# Substitutions in a minibinder against an antibiotic biosynthesis monooxygenase

A helical glutamine, able to hydrogen-bond to both backbone and side chains, sits beside a patch of aromatic residues on the target, an antibiotic biosynthesis monooxygenase from Pseudomonadota. A 93-residue minibinder was modelled against this site. All structures and binding effects described here were computed, and none was measured.

Target sequence: MKQILVTYTTKPEWAEENARLVSDVFSELHERAPGGLAYLVLRRDDGTFLHLFRQENGAPALSESEAFRTFQKNISERCRDRPVAAEVAVVGSYGDVSAVD

Starting binder: SQERRRALERLRRLIQELKELAEDFRRSQNDDGFFSMFNYLLRISQLLNEEQSRELRQALNAFVSAEDPEERSRLHRRFVEVLDRIEREAEQQ

Predicted structure:
């Protein structure tokens, strides 16, 4: 199944706010718990964010999320390097990659 | 068949929604809607063959990467033409 990887780098002063906006998206997703969506966001020390998502045809669109619309608004103002998208395929996975702390 | 009709109707709706997002993106002079457009691309691609999917992805990437307003408008038109062709091909099956 095809997945999309979006990469961008925030301006240094915007990295924390961008992470907060992303965290709000995940709070909403955990509350609503929609099926058919897989979504992971990673942040590098240099302010680069990697968004990996896969969405089934019948699943609610991320655009229906108010938190997601808020995250997307004015994103270019937060970026040093604009978003770039690529189609990716999973070569392998192991463990709970979303476990932090 | 009825399954074929339902698939065609879903494809048409997704294409229309993506066209609306792309028009908003073209006008906005920022990257609002970038993620949403690729989200729709994934949904549409599940209904396409590999050649169609590659063409659509390439056209969308070219369009969203354009920084010059005139180039963006040109690539937007090309992107819409690809979507229209895909829809016509589906109707002819």
């Amino acid at each position: 199944m095809k997945q999309i990887l979006v990469t961008y780098t925030t301006k240094p002063e915007w990295a924390e706010e961008n992470a907060r906006l992303v965290s709000d998206v995940f709070s909403e997703l955990h509350e609503r718990a929609p099926g058919g969506l897989a979504y992971l966001v990673l942040r590098r020390d240099d302010g680069t964010f990697l968004h990996l998502f896969r969405q089934e045809n019948g699943a609610p669109a991320l655009s229906e999320s108010e938190a997601f619309r808020t995250f997307q608004k004015n994103i270019s103002e937060r970026c040093r390097d604009r978003p770039v998208a690529a189609e990716v395929a999973v070569v392998g996975s192991y463990g709970d990659v979303s476990a932090v702390d | 068949s009825q399954e074929r009709r339902r698939a065609l109707e879903r494809l048409r709706r997704l294409i229309q929604e993506l066209k609306e997002l792309a028009e908003d993106f073209r006008r906005s002079q920022n990257d609002d809607g970038f993620f949403s457009m690729f989200n729709y691309l994934l949904r549409i691609s599940q209904l396409l063959n590999e050649e169609q999917s590659r063409e659509l992805r390439q056209a969308l990437n070219a369009f969203v990467s354009a920084e010059d307003p005139e180039e963006r408008s040109r690539l937007h038109r090309r992107f819409v033409e690809v979507l229209d062709r895909i829809e016509r091909e589906a109707e002819q099956q």

The binder's second helix lay across the site. Its F35 nestled among target Y8, H51, F68 and F71, its S36 hydrogen-bonded to target Q72, and its L42 rested on target I4 and F53. Each mutant was built on the template, meaning the best design so far. Below, target residues are labelled as such, and all others belong to the binder.

## N39Y

The N39Y mutant was set against the starting design, and its predicted binding was superior. On helix 2, asparagine had touched target F53 and hydrogen-bonded to target Q55. Tyrosine kept that bond, packed against target L62 and S63, and bonded to the backbone of target A61 and L62. Its longer reach probably explained the gain, and this mutant became the template.

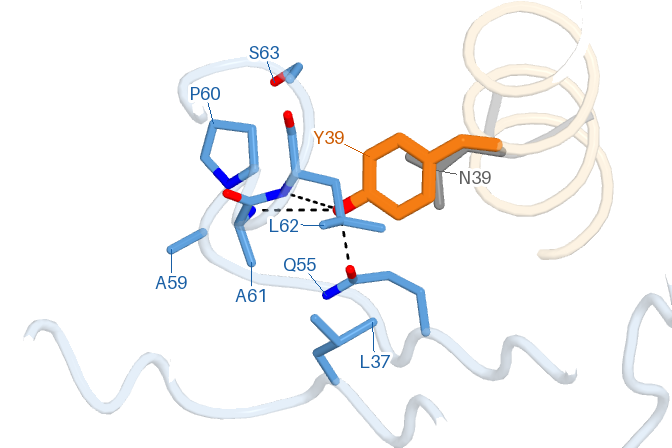
N39Y near target Q55, A61, L62 and S63, with the old side chain gray, the new one orange and target residues blue. Only one of the repeated predictions is pictured each time, with dashes for its possible hydrogen bonds; the text follows the consensus of the predictions, so the two can differ.

## S36T, R43M and S45I

Following S36T, R43M and S45I, the binder was predicted to bind more tightly. Along helix 2, T36 preserved the bonds to target Q72, and M43 stayed against target Q55 and P60. Where serine had lacked a steady partner, I45 met target K2 and I4. The added nonpolar contact may have helped, though no substitution was tested alone. All three were carried forward.

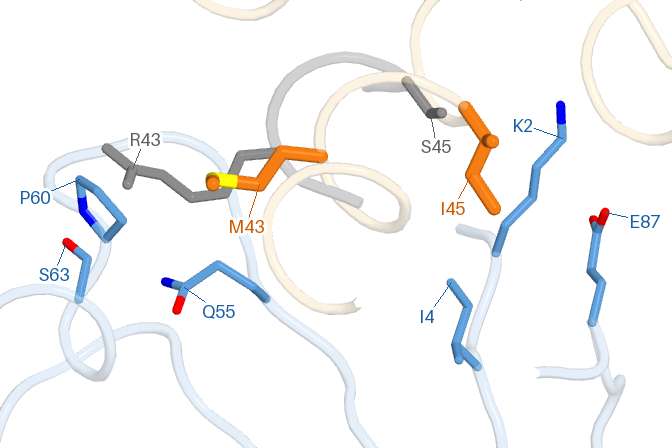
R43M and S45I with target K2, I4, Q55 and P60.

## Q29G and F34M

Given Q29G and F34M, the binder was expected to bind no differently, so the template stood. Loop position 29 had no lasting target contact in either form. At the start of helix 2, methionine retained target Q72 and P83 as partners but gave up target I75 and R82, suggesting that the ring was dispensable.

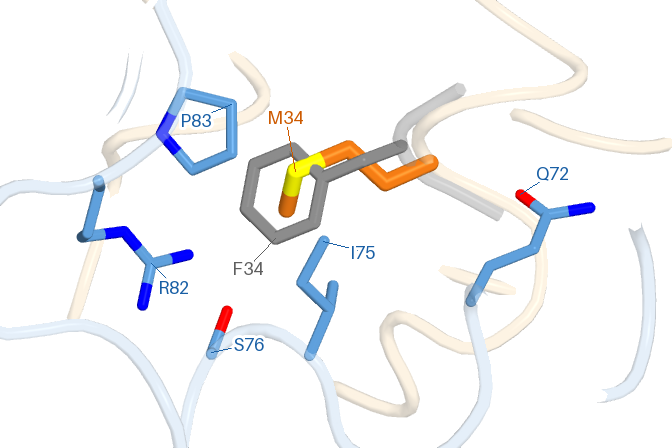
F34M beside target Q72, I75, R82 and P83.

## D32S and L42K

Compared with the template, the binder carrying D32S and L42K showed a large loss of predicted affinity and was dropped. Loop residue 32 still bonded to the backbone of target N74. Lysine at 42 reached the backbone of target K2 but abandoned leucine's packing against target Q3, F53, R54 and Q55. Placing a charge on this largely nonpolar patch was plausibly costly.

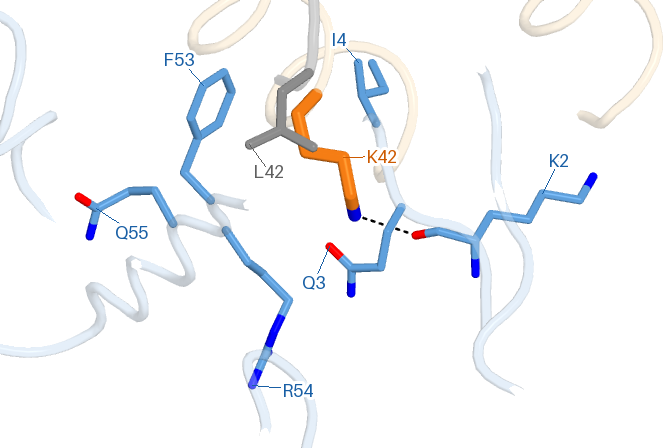
L42K among target K2, I4, F53 and Q55.

## S65G and P69A

The S65G and P69A mutant was weighed against the template, and its modelled binding was inferior. Position 65 on helix 3 only grazed the target, and position 69 on helix 4 made no steady contact, so their contacts explained little. Glycine may have loosened its helix. Neither substitution was kept.

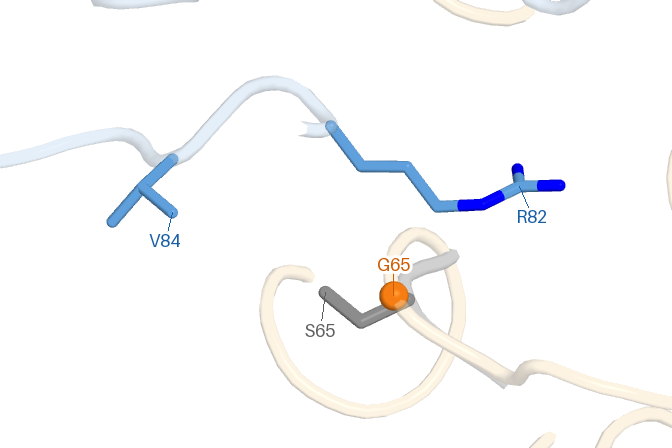
S65G near target R82 and V84.

## E17A, D32S and L42K

After E17A, D32S and L42K, the binder was predicted to bind far less tightly and was discarded. Position 17 on helix 1 did not engage the target, and S32 preserved the bond to target N74. K42 again lost contact with target F53, and removing the charge at 17 offered no evident rescue.

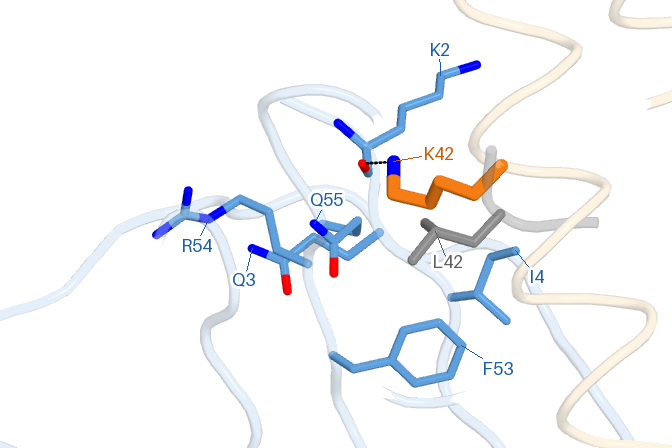
L42K with target Q3, I4, F53 and R54.

## G33Q, F34A and F35M

With G33Q, F34A and F35M, the binder was expected to bind about as well as the template, which stayed in place. Loop residue Q33 and the shortened A34 merely brushed target Q72. M35 lost target Y8 but kept phenylalanine's other partners, so a flexible hydrophobic chain seemed able to fill this aromatic pocket.

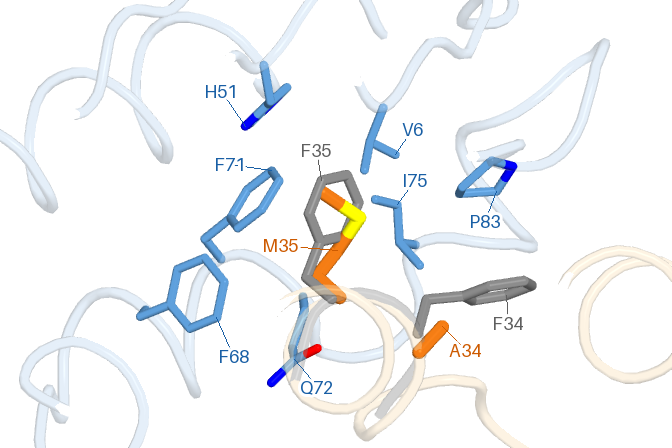
F35M and F34A with target H51, F68, F71 and Q72.

## R57T

Relative to the template, the R57T mutant showed essentially no change in computed affinity and was not adopted. Arginine on helix 3 had lain along target A85, A86 and E87, whereas threonine scarcely reached target A85. That packing apparently contributed little on balance.

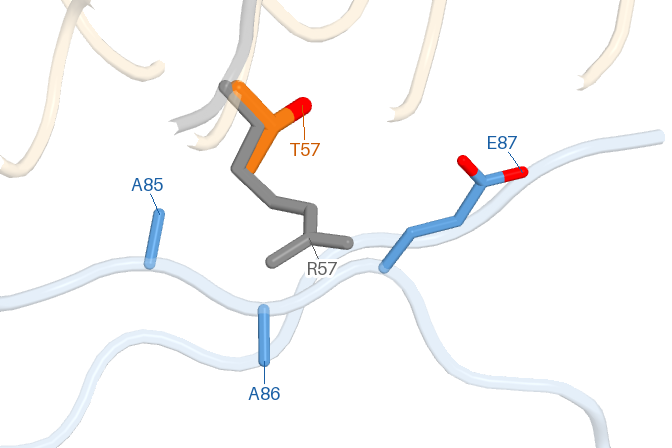
R57T opposite target A85, A86 and E87.

## Y39L, I45S and R57Y

The Y39L, I45S and R57Y mutant was set against the template, and its predicted binding was indistinguishable. L39 traded tyrosine's hydrogen bonds for packing against target F53 and F68, while S45 let go of target K2 and I4. Y57 gained target I4 and bonds to the backbone of target A85 and E87. Gains may have offset losses, and the template was retained.

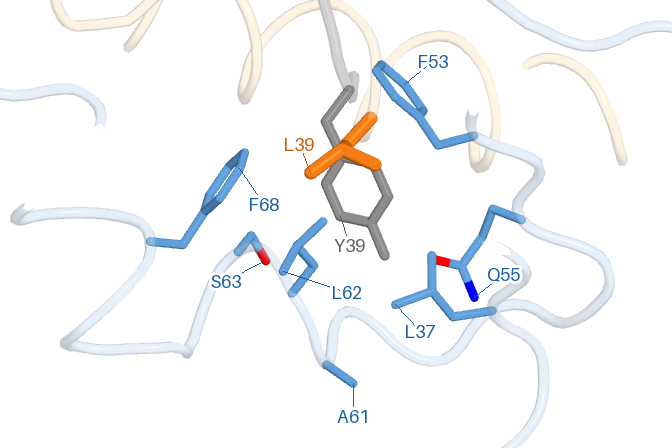
Y39L among target F53, Q55, L62 and F68.

## L42K

Following L42K alone, the binder was modelled as binding far less tightly, and leucine stayed. Lysine bonded to the backbone of target K2 but lost all of leucine's packing, and nearby I45 also parted from target K2. This substitution was therefore sufficient for a large loss, probably because a hydrogen bond could not repay the lost hydrophobic contact with target I4 and F53.

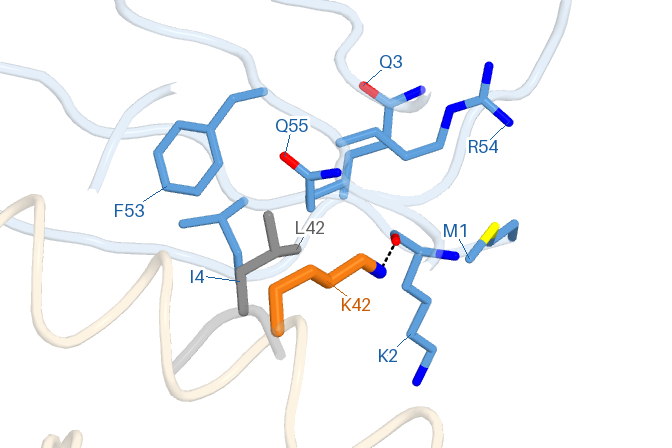
L42K beside target K2, I4 and F53.

## D32S and F34M

Given D32S and F34M, the binder was expected to bind better, and it became the template. S32 released the backbone of target N74. M34 packed against target I75 and P83 without touching target R82, which now formed a salt bridge with binder E67. Since F34M had brought no gain alongside Q29G, the benefit may have come from D32S or the pairing; the contacts did not settle which.

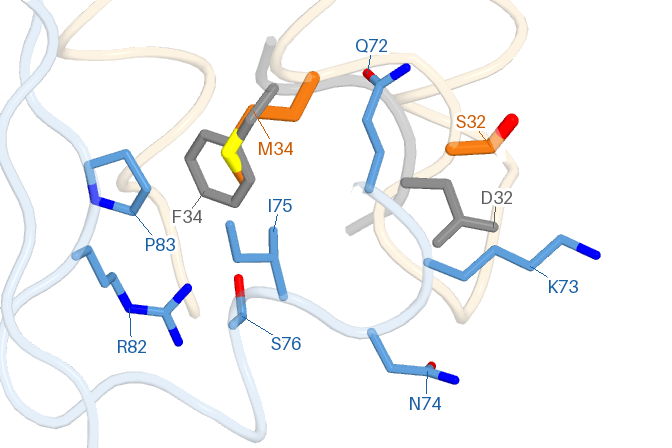
F34M and D32S near target N74, I75, R82 and P83.

## T36Y, Y40M and Q46W

Compared with the new template, the binder carrying T36Y, Y40M and Q46W showed a steep loss of predicted affinity. On helix 2, Y36 forfeited threonine's side-chain bond to target Q72, M40 left target S63, and W46 exchanged a bond to the backbone of target K2 for contact with target M1. The lost polar bonds may have mattered, and none of these substitutions was retained.

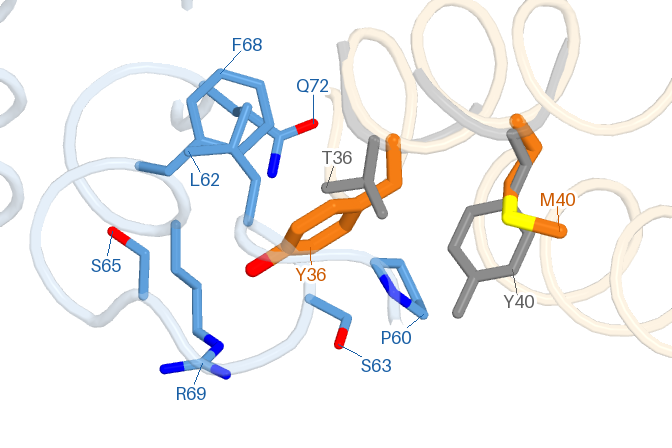
T36Y and Y40M with target S63, F68 and Q72.

## G33Q and N61Y

When the G33Q and N61Y mutant was compared with the template, its computed binding was far inferior, and it was set aside. On helix 3, N61 had touched target V84 and A85 and hydrogen-bonded to the latter's backbone. Tyrosine kept only the packing on target A85. Q33 remained peripheral and had been tolerated earlier, making N61Y the likelier cause.

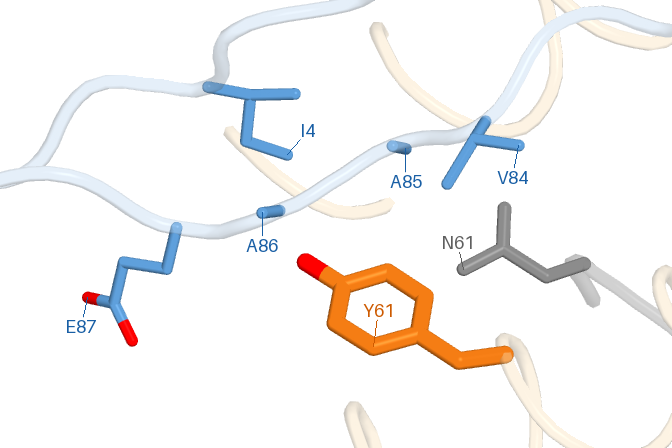
N61Y facing target V84, A85 and A86.

## R10N, N30D and N61F

After R10N, N30D and N61F, the binder was predicted to bind much less tightly and was rejected. Position 10 on helix 1 lost only glancing contact, while loop residue 30 shifted its backbone bonding from target N74 to target S76. F61 packed against target A85 and A86 but, like tyrosine, lacked asparagine's backbone bond. That shared loss was suggestive, although binder D31 also lost contacts in both mutants.

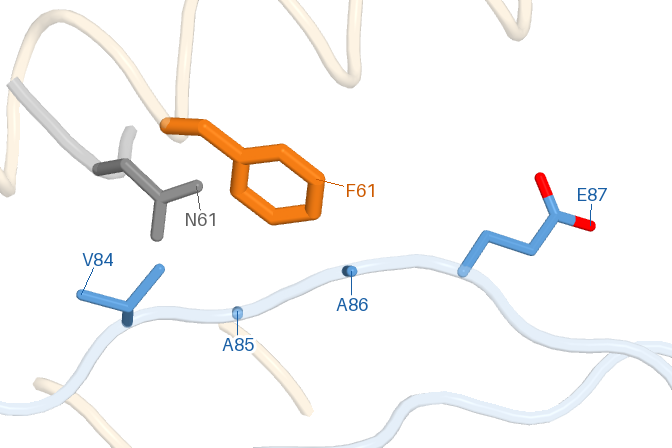
N61F alongside target V84, A85 and A86.

## M43I and E67K

With M43I and E67K, the binder was expected to bind no differently, leaving the template unchanged. I43 kept target P60 but lost target Q55. Reversing the charge at loop position 67 broke the salt bridge to target R82, suggesting that this bridge was not essential.

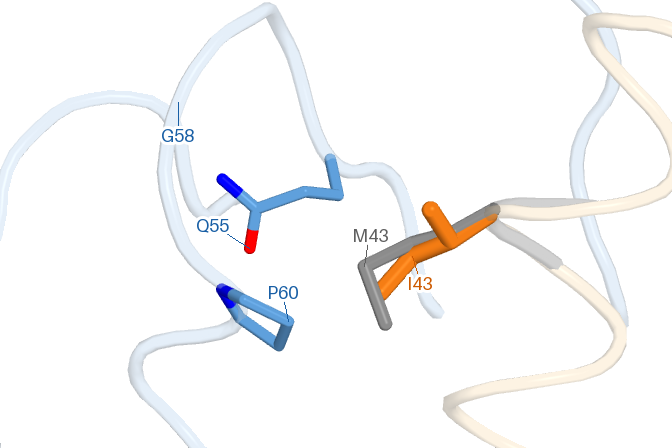
M43I near target Q55, G58 and P60.

## Q46N

Against the template, the Q46N mutant showed no appreciable change in modelled affinity and was not carried forward. The shorter amide stopped packing against target K2 but still bonded to its backbone and added a bond to that of target Q55. Either amide seemed adequate here.

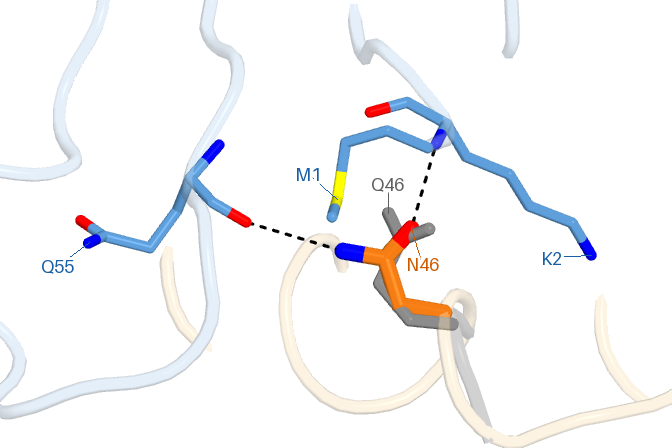
Q46N with target M1, K2 and Q55.

## M34F, F35L and T36Y

The M34F, F35L and T36Y mutant was judged against the template, and its predicted binding was far inferior. F34 reached target Y8, but L35 lost target Y8, F68, I75 and P83, and Y36 again lacked the side-chain bond to target Q72. An underfilled pocket, the bulky tyrosine or both could have been responsible. The template was kept.

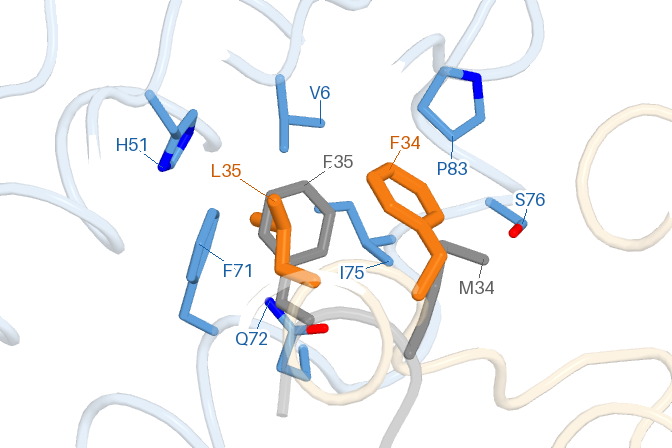
F35L and M34F among target V6, H51, F71 and I75.

## R10E, G33T and Y39L

Following R10E, G33T and Y39L, the binder was computed to bind far less tightly and was dropped. Positions 10 and 33 stayed at the fringe. L39 found nonpolar partners but lost tyrosine's bonds to target Q55, A61 and L62. Those bonds probably mattered, and Y57 may have compensated for them in the earlier leucine mutant.

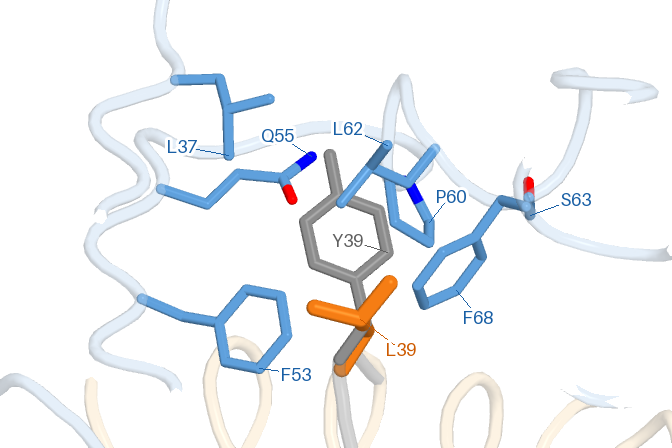
Y39L near target F53, Q55, P60 and L62.

## S53Q

Given S53Q, the binder was expected to bind worse, so serine remained. On helix 3, glutamine kept the hydrogen bond to target K2 and added packing there, but binder I45 lost its hold on the same lysine. The longer side chain may have displaced a more useful contact.

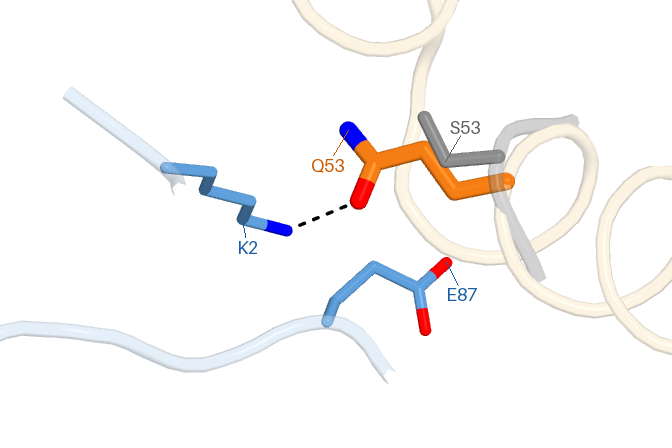
S53Q beside target K2 and E87.

## The resulting design

The best design combined D32S, F34M, S36T, N39Y, R43M and S45I. Its predicted binding was far better than that of the starting binder, and its interface was modelled with confidence.

Final binder: SQERRRALERLRRLIQELKELAEDFRRSQNDSGMFTMFYYLLMIIQLLNEEQSRELRQALNAFVSAEDPEERSRLHRRFVEVLDRIEREAEQQ

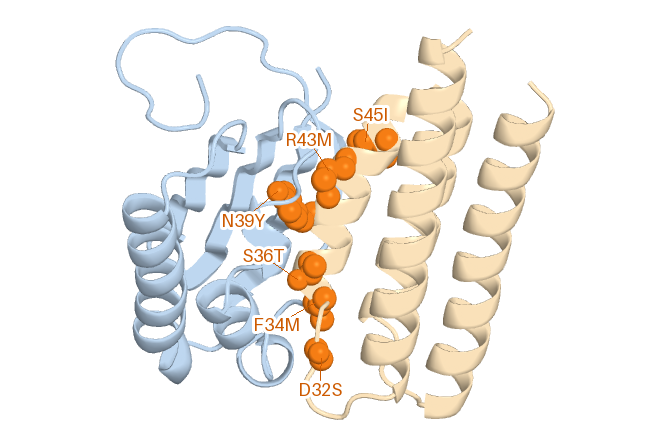
The whole final complex, with the target pale blue, the binder pale orange and side chains that differ from the start as orange spheres.

## What this target wants from a binder

The predictions favored an interface carried by helix 2, with hydrophobic side chains flanked by hydrogen bonds. The clearest preference was for leucine over lysine at 42, against target I4 and F53. Position 35 suited phenylalanine in the aromatic pocket, with methionine tolerated in one combination. Tyrosine at 39 was favored, apparently because it could both pack and reach the backbone of target A61 and L62.

Evidence from combined substitutions, and so less certain, pointed to a small hydroxyl side chain at 36 for target Q72, isoleucine at 45 for target K2 and I4, and asparagine at 61 for the backbone of target A85. Positions 34, 43, 57 and 67 seemed more permissive, and 46 accepted either amide.

The predictions argued against lysine at 42 and glutamine at 53 and, more tentatively, against aromatic rings at 36 or 61, leucine at 35, and S65G paired with P69A. Added bulk appeared useful where it reached new surface while leaving existing hydrogen bonds intact.